Binder design against a Paenibacillus HD domain-containing phosphohydrolase

The target is an HD domain-containing phosphohydrolase from Paenibacillus.

Target sequence: MAEYSVIIGQLAGLSGKTLDNLRKSALLHDIGKIGVRDSVLFKDGKLTDEEFDQIKSHPVQGENILRQIEPAEKMAPYLSGVRSHHERYDGKGYPDGLAGLSIPLYGRIIAVADAYDAMTSDRPYRKGMDHDRALDILEQGKGSQWDPEFAGLFLSYLGNGKEYKVNIEEARNKSEDHVLA

Starting binder: MKRRIIFNVYRILDRLLEFIKEKPDDEEEEEVERLEKLVEKAKEGKLNKKEIKKLVIAIVKIWFEFDD

A model of the two together, with the target as the first chain:
């Protein structure tokens, strides 16, 4: 997952310290999941809305954990990616409901990389989806769920644009936005 | 049997410990071994949430000390 974030950053022209800060932020983005109750984090099957709300706390919890590391200035460059990686470009994400370019740079990049990794990786409660279906979902969410520049760069890197013939029922049934957390 | 929490969170810790071990080693070798044993205990479900949080903080702190 951090590798995907670095690829997107490189394609977007990031280099040097900015790219290294992105890599570190991406490595740490989910660390706040230790703050989610085990009964929710390990549940087999579908989460209730209340259980999903508890998982939605992990960006803030991750930020809070990293802020405990002194000196605080050393951690500051990585916090925005950790906090904001579940913001949606359309403003319907969490924790702050930021929209568009108000979402911190690292949050916008990590969101794309994390979504693809989560869709294509096997999880204890479901198998990962195939590459072509993940690309179609990413294309469909470009400009709404995800930053259109970074999603577009990543789609081009993966070697394929959206296939509009992908089964809409499968894409709808495989909406993972509340589980990708 | 592994606890299911291990798949997501402890993958992060394993990655960080790998990065730490790749650096020139004059960090306390005993402390790195201690942290590795604690991660294994956490994977076995033998640590509570407070202990896991302290473990995470300790590993991230060391990683940032060597990564500048």
């Amino acid at each position: 997952m951090a590798e995907y974030s670095v690829i997107i950053g490189q394609l977007a022209g990031l280099s040097g310290k900015t790219l290294d800060n992105l890599r570190k932020s991406a490595l740490l983005h989910d660390i706040g999941k230790i703050g989610v109750r085990d009964s929710v984090l390990f549940k087999d099957g579908k989460l209730t809305d209340e259980e999903f709300d508890q998982i939605k706390s992990h960006p803030v919890q991750g930020e809070n954990i990293l802020r405990q590391i002194e000196p605080a200035e050393k951690m500051a460059p990585y916090l925005s990616g950790v906090r904001s990686h579940h913001e949606r470009y359309d403003g319907k994400g969490y924790p702050d409901g930021l929209a568009g370019l108000s979402i911190p740079l690292y949050g916008r990049i990590i969101a794309v990389a994390d979504a693809y990794d989560a869709m294509t990786s096997d999880r204890p409660y479901r198998k990962g989806m195939d590459h072509d279906r993940a690309l179609d979902i990413l294309e469909q969410g470009k400009g709404s769920q995800w930053d259109p520049e970074f999603a577009g760069l990543f789609l081009s890197y993966l070697g394929n644009g959206k296939e509009y013939k992908v089964n809409i029922e499968e894409a709808r049934n495989k909406s993972e936005d509340h589980v990708l957390a | 049997m592994k606890r299911r929490i291990i798949f997501n969170v402890y993958r992060i810790l394993d990655r960080l410990l790998e990065f730490i071990k790749e650096k020139p080693d004059d960090e306390e070798e005993e402390e790195v071994e201690r942290l590795e044993k604690l991660v294994e205990k956490a994977k076995e479900g033998k640590l509570n949430k407070k202990e896991i949080k302290k473990l995470v903080i300790a590993i991230v702190k060391i990683w940032f000390e060597f990564d500048d």

All structures and binding effects described here are computed, and none has been measured.

The first mutant of the binder is Leu13Thr + Ile52Val + Val56Gln + Lys61Tyr. Leu13 grazes the target's Ile31, Ile52 rests on its Ile34, Val56 lies against both, and Lys61 touches its Ile69. Predicted affinity is far lower than for the starting design, which remains the current lead. The model cannot place the mutant reliably. A polar glutamine between two target isoleucines is a plausible cause, though the other replacements may contribute.

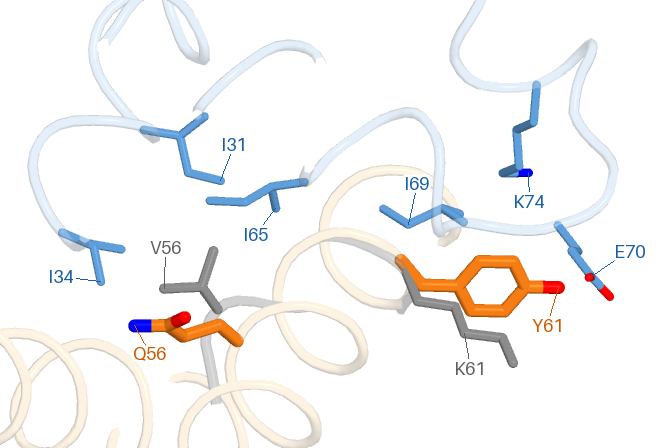
Val56Gln and Lys61Tyr near target Ile31, Ile34 and Ile69, with old side chains in gray, new ones in orange and target residues in blue. In every panel, a dashed line is a polar contact in that particular model; only those that persist from model to model count as bonds in the text.

Next comes Arg4Tyr + Lys49Asp. Arg4 leans on target Phe42, while Lys49 touches target Ile34, hydrogen-bonds to the backbone of Ile34 and Val36, and forms a salt bridge with Asp38. The mutant is predicted to bind worse and is set aside. No dependable pose emerges, but an aspartate cannot donate lysine's hydrogen bonds and would probably repel the target's Asp38.

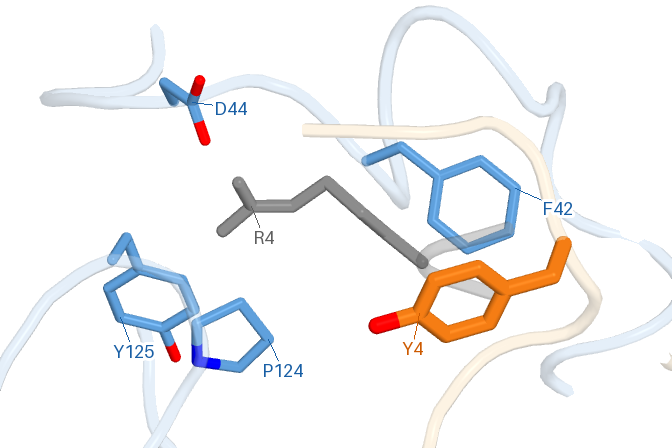
Arg4Tyr, overlaid on the earlier pose, near target Phe42, Asp44, Pro124 and Tyr125.

In Arg3Phe + Ile12Tyr + Ile52Phe + Asp67Lys, the old residues meet the target at widely separated points: Arg3 brushes Phe42, Ile12 sits on Asp30 and Ile31, Ile52 on Ile34, and Asp67 pairs with Arg23 and Lys24. This mutant scores below the current lead. Its position on the target is uncertain. The aromatic rings may crowd sites that fit isoleucine, and Lys67 would face positive charges.

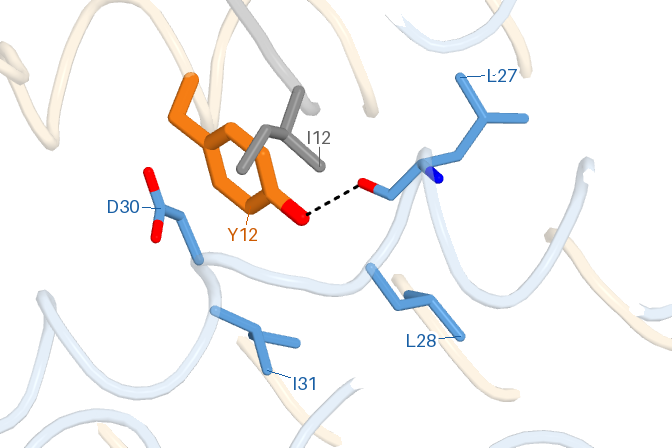
Ile12Tyr beside target Leu27, Leu28, Asp30 and Ile31.

Asn8Pro + Lys23Arg changes a residue that only skims target Lys33 and a loop residue with no lasting target contact. The mutant is more likely to bind, by the model, and becomes the current lead. Neither new side chain holds on to the target, but the binder shifts, moving its Ile5 from target Phe42 to Pro124 and its Asp67 away from the like-charged target Asp20. Proline may stiffen the start of the first helix, although the contacts offer no clear explanation.

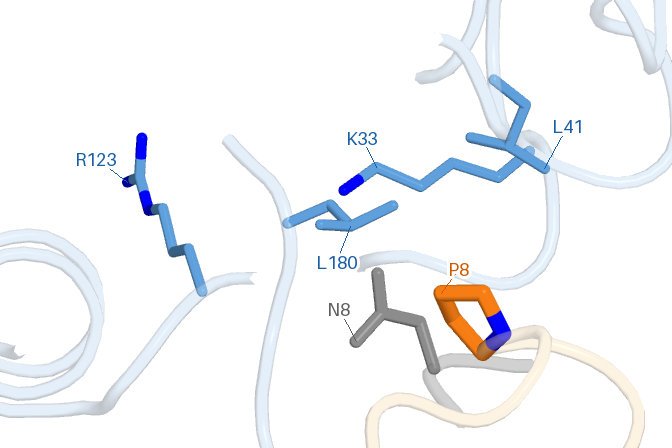
Asn8Pro near target Lys33, Leu41 and Arg123.

On that background comes Arg4Tyr + Ile6Ser + Ile57Lys + Phe64Val. Arg4 and Ile6 are at this stage clear of the target, Ile57 lies on its Gln68 and Ile69, and Phe64 spans its Lys24, Leu28, Met75 and Tyr78. Predicted affinity rises, and all four replacements are carried forward.

Lys57 hydrogen-bonds to target Gln68 while keeping contact with Ile69, and Val64 settles on target Lys74 and Met75. The pose adjusts, and binder Lys61 reaches the backbone of target Glu70. Lysine plausibly suits this partly polar edge, with its carbon chain on the isoleucine and its amine at the glutamine, but no one replacement can be credited.

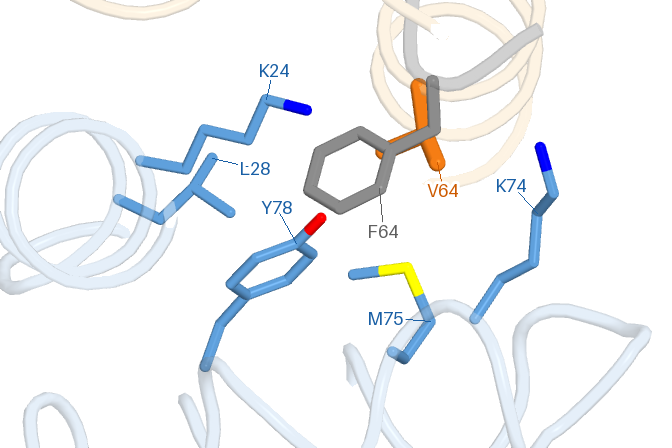
Phe64Val among target Lys24, Leu28, Lys74, Met75 and Tyr78.

The following mutant is Lys2Ser + Lys49Glu + Val64Asp + Asp68Trp. Lys2 has no regular partner, Lys49 now just reaches target Ile34, Val64 covers target Lys74 and Met75, and Asp68 forms a salt bridge with that same Lys74. It scores far below the current lead, with no trustworthy pose. Burying a carboxylate against methionine is probably costly, as may be removing the salt bridge or making position 49 acidic.

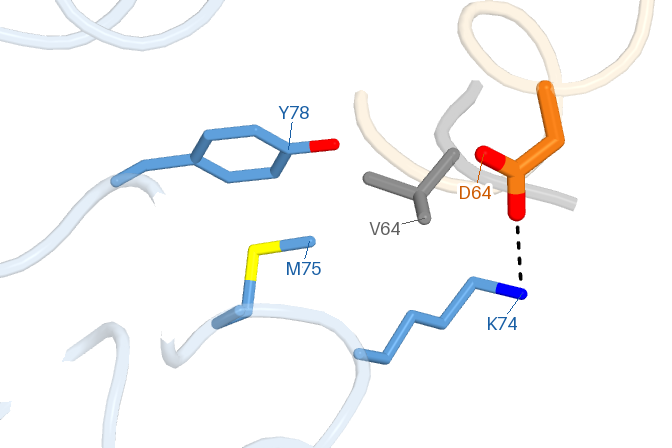
Val64Asp facing target Lys74, Met75 and Tyr78.

Asp67Glu lengthens the acidic side chain that pairs with target Arg23 and Lys24. Predicted affinity is essentially unchanged, and the current lead keeps its aspartate. In a shifted pose, Glu67 retains the bridge to Arg23 and still touches Lys24, but no longer pairs with it and comes close to target Asp20. Either acid appears to serve, with the extra reach buying nothing.

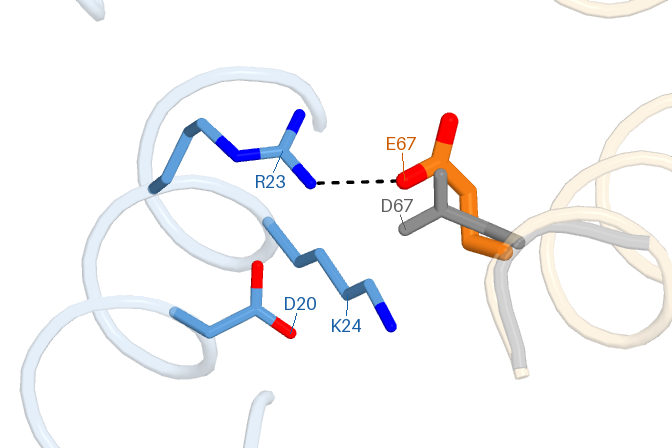
Asp67Glu with target Asp20, Arg23 and Lys24.

Val56Met + Lys57Trp alters neighbors on the third helix, where Val56 contacts target Ile31 and Lys57 engages target Gln68 and Ile69. The pair is predicted to bind much worse and is dropped. The model finds no convincing placement. Both side chains grow, so they may hold the helix off the target, and the lysine's hydrogen bond is probably forfeited.

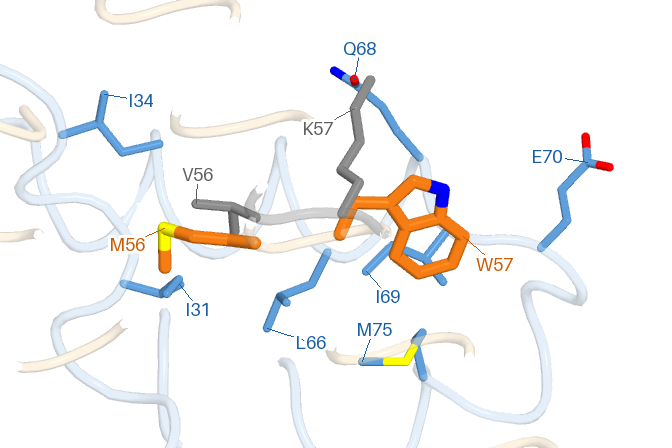
Lys57Trp and Val56Met, overlaid on the earlier pose, near target Ile31, Ile34, Gln68 and Ile69.

In Lys2Arg + Phe19Leu, the lysine has no stable target contact and the phenylalanine lies against target Leu27. By the model, this mutant is far less likely to bind than the current lead. Its pose is unresolved. Since Lys2Arg keeps the charge at an unengaged position, the likelier cause is loss of the ring, which may both cover Leu27 and support the binder's fold.

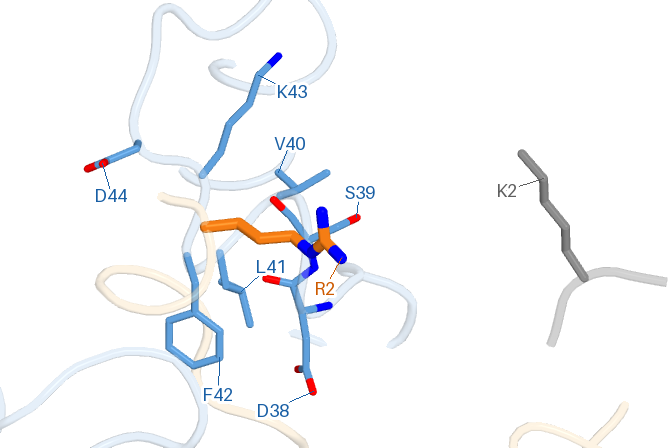
Lys2Arg, overlaid on the earlier pose, near the target stretch from Asp38 to Asp44.

Ile12Met + Leu16Met + Lys49Asp + Ile59Val follows. Ile12 rests on target Asp30 and Ile31, Leu16 and Lys49 lightly touch target Leu28 and Ile34 respectively, and Ile59 makes no sustained contact. Predicted affinity falls, so the current lead stands. As the binder repositions, both methionines reach target Leu28, but Met12 leaves Asp30 and Asp49 finds no partner. The added hydrophobic contact apparently does not offset the other changes.

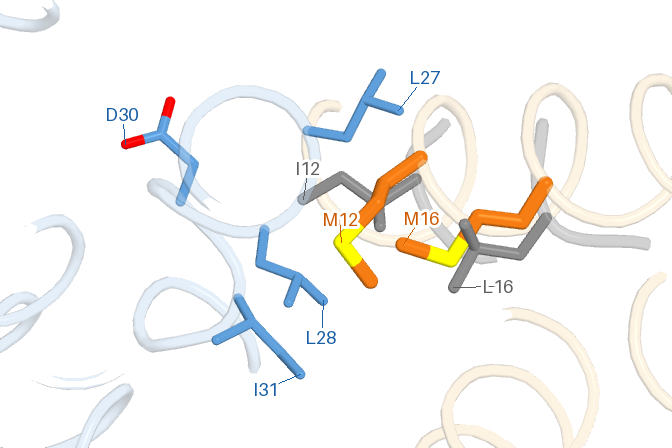
Ile12Met and Leu16Met against target Leu27, Leu28, Asp30 and Ile31.

Lys41Leu is a single replacement in the binder's second helix, away from the target. It scores below the current lead and is not kept. Leu41 makes no contact either, though the pose moves. The interface does not account for this result, which may reflect an effect on the binder's own structure.

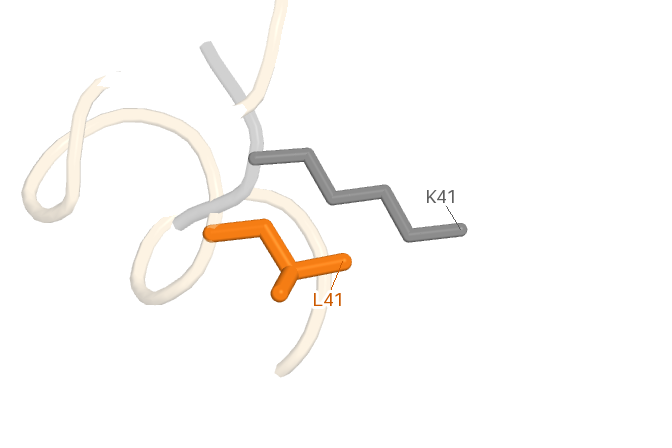
Lys41Leu, with no target residue close enough to draw.

Next is Arg3Asp + Val60Phe + Trp63Ile + Asp67Glu. Arg3 is unengaged here, Val60 sits among target Leu28, Ile69 and Met75, Trp63 covers target Lys24, Leu27 and Leu28, and Asp67 pairs with target Arg23 and Lys24. The mutant is predicted to bind far worse, leaving the current lead in place.

The pose shifts and Phe60 extends to target Lys24, Leu66 and Tyr78, while Ile63 keeps only Lys24. Asp67Glu was neutral alone, so suspicion falls mainly on a ring too large for position 60 and a branched residue too short for position 63.

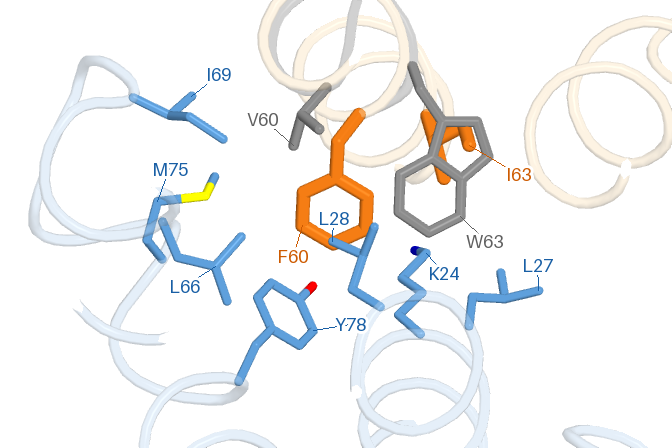
Val60Phe and Trp63Ile near target Lys24, Leu27, Leu28, Ile69 and Met75.

Trp63Met changes only the residue covering target Lys24, Leu27 and Leu28. Predicted affinity is higher, and this mutant takes over as the current lead. Met63 keeps the same partners, while the binder resettles so that its Met1 meets target Pro124 and its Ser6 meets target Leu41 and Phe42. Binder Val9 gives up target Ile31 and Lys33. A slim, flexible side chain probably spans the patch while letting the helices seat better than the rigid indole does.

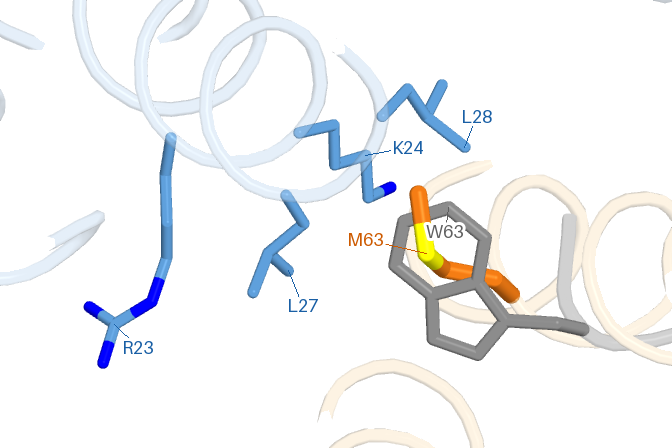
Trp63Met beside target Arg23, Lys24, Leu27 and Leu28.

Ile12Met + Pro24Tyr combines the isoleucine on target Asp30 and Ile31 with a loop proline that is clear of the target. The model makes this mutant less likely to bind, and it is discarded. Met12 holds only Ile31, Tyr24 adds no contact, and binder Pro8 and Arg15 lose their packing on target Leu41 and Leu27. Isoleucine may brace the first helix better, though losing the proline could also disturb the fold.

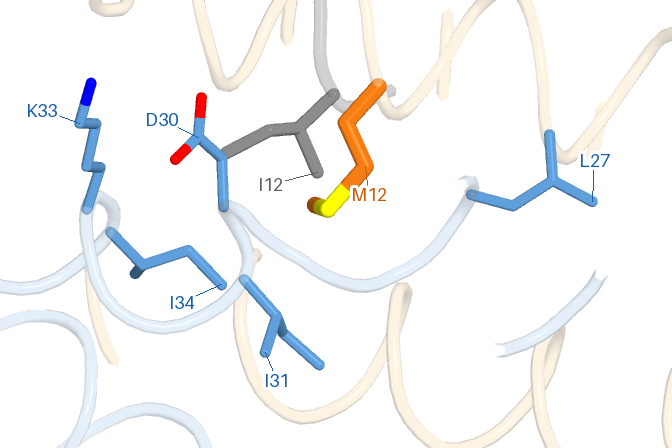
Ile12Met near target Asp30, Ile31 and Ile34.

Then comes Phe19Leu + Asp26Lys + Lys49Asp + Asp68Gln. In the current lead, Phe19 lies across target Arg23, Lys24 and Leu27, and Lys49 again bonds to target Asp38 and the backbone of Ile34 and Val36. Asp26 has no target partner, and Asp68 grazes target Lys74. The mutant scores far lower and cannot be docked with confidence. Phe19Leu and Lys49Asp are the natural suspects, since each removes a well-engaged side chain and has appeared in weaker predictions before.

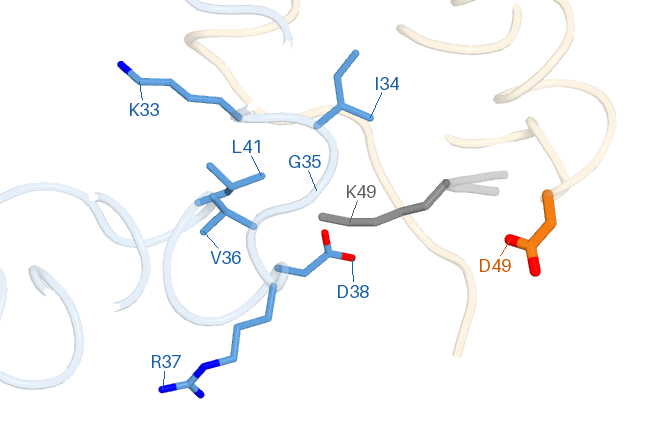
Lys49Asp, overlaid on the earlier pose, near target Ile34, Val36 and Asp38.

Leu16Met, on its own, replaces a leucine resting on target Leu27. It is predicted to bind about as well as the current lead, which is retained. Met16 lightly touches target Leu27, Leu28 and Ile31. Elsewhere the backbone of binder Phe66 gains a hydrogen bond to target Lys24, while Met63 loses contact with that lysine. The gains and losses seem to cancel.

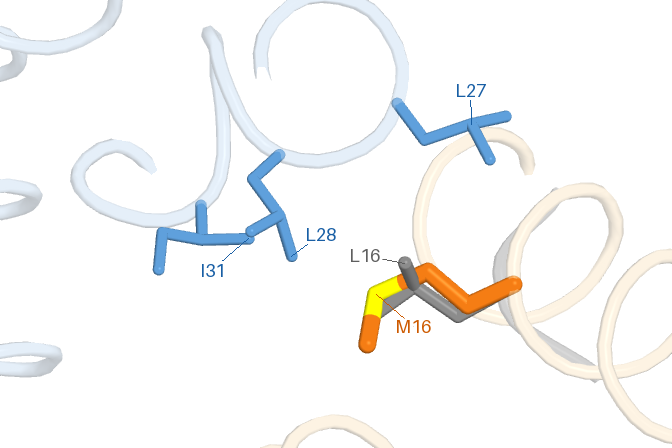
Leu16Met next to target Leu27, Leu28 and Ile31.

Arg3Lys + Ile5Leu + Phe7Leu + Val60Ile preserves charge and hydrophobic character. Arg3 now forms a salt bridge with target Asp44, Ile5 brushes target Phe42, Phe7 lies on target Arg123 and Pro124, and Val60 touches target Leu28 and Ile69. Predicted affinity is lower, and none of the replacements is adopted. Ile60 adds target Leu66, but Lys3 misses Asp44, Leu7 keeps only Pro124, and binder Arg11 loses its bridge to target Asp117. A looser grip by the binder's N-terminal segment is a reasonable explanation.

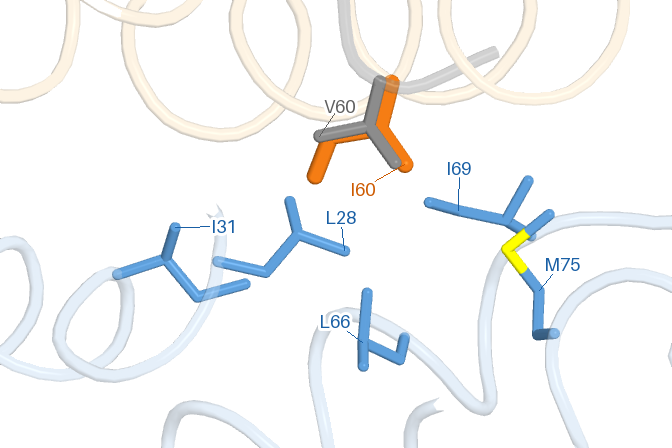
Val60Ile among target Leu28, Ile31, Leu66, Ile69 and Met75.

Glu30Lys + Lys49Asp reverses the charge of an unengaged glutamate and of the lysine bonded to target Asp38 and the nearby backbone. This mutant is predicted to bind worse than the current lead. Neither new residue engages the target, and binder Ile52 and Lys57 lose target Ile34 and Ile65 respectively. Loss of the lysine's polar anchor is the likely reason, although position 49 is never changed alone.

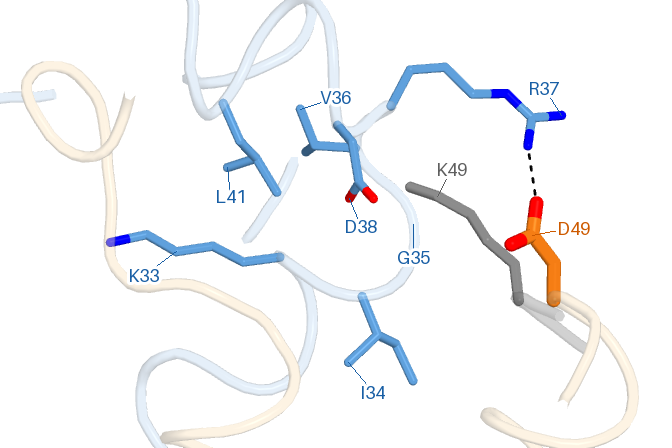
Lys49Asp near target Ile34, Val36 and Asp38.

The best design overall carries Arg4Tyr + Ile6Ser + Asn8Pro + Lys23Arg + Ile57Lys + Trp63Met + Phe64Val. It is predicted to bind far better than the starting design, and its interface is modelled with confidence.

Final binder: MKRYISFPVYRILDRLLEFIKERPDDEEEEEVERLEKLVEKAKEGKLNKKEIKKLVKAIVKIMVEFDD

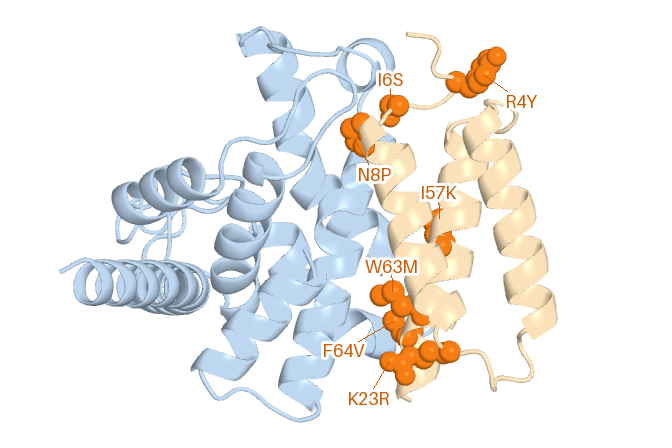
The final complex, with the target in pale blue, the binder in pale orange and side chains that differ from the start as orange spheres.

The predictions favor a binder that lays modestly sized hydrophobic side chains along the target's Leu27, Leu28, Ile31, Ile34, Ile69 and Met75. The binder supplies these through Ile12, Leu16, Ile52, Val56, Val60, Met63 and Val64. The preference for methionine over tryptophan at 63 is the only gain traced to a single replacement, and position 16 accepts leucine or methionine. Phenylalanine appears useful at 19, over target Leu27, and perhaps at 7, against target Arg123 and Pro124.

Around this core, the model favors complementary polar groups on the binder: Lys49 for target Asp38 and the adjacent backbone, Lys57 for target Gln68, Arg3 and Arg11 for target Asp44 and Asp117, and either acid at 67 for target Arg23 and Lys24. The changes to avoid, judging mostly from combined replacements, are an acid at 49 or 64, a polar residue at 56, a positive charge at 67, leucine at 19, and extra bulk at 12, 52, 56, 57 or 60. On this surface, touching more target residues does not by itself raise predicted affinity.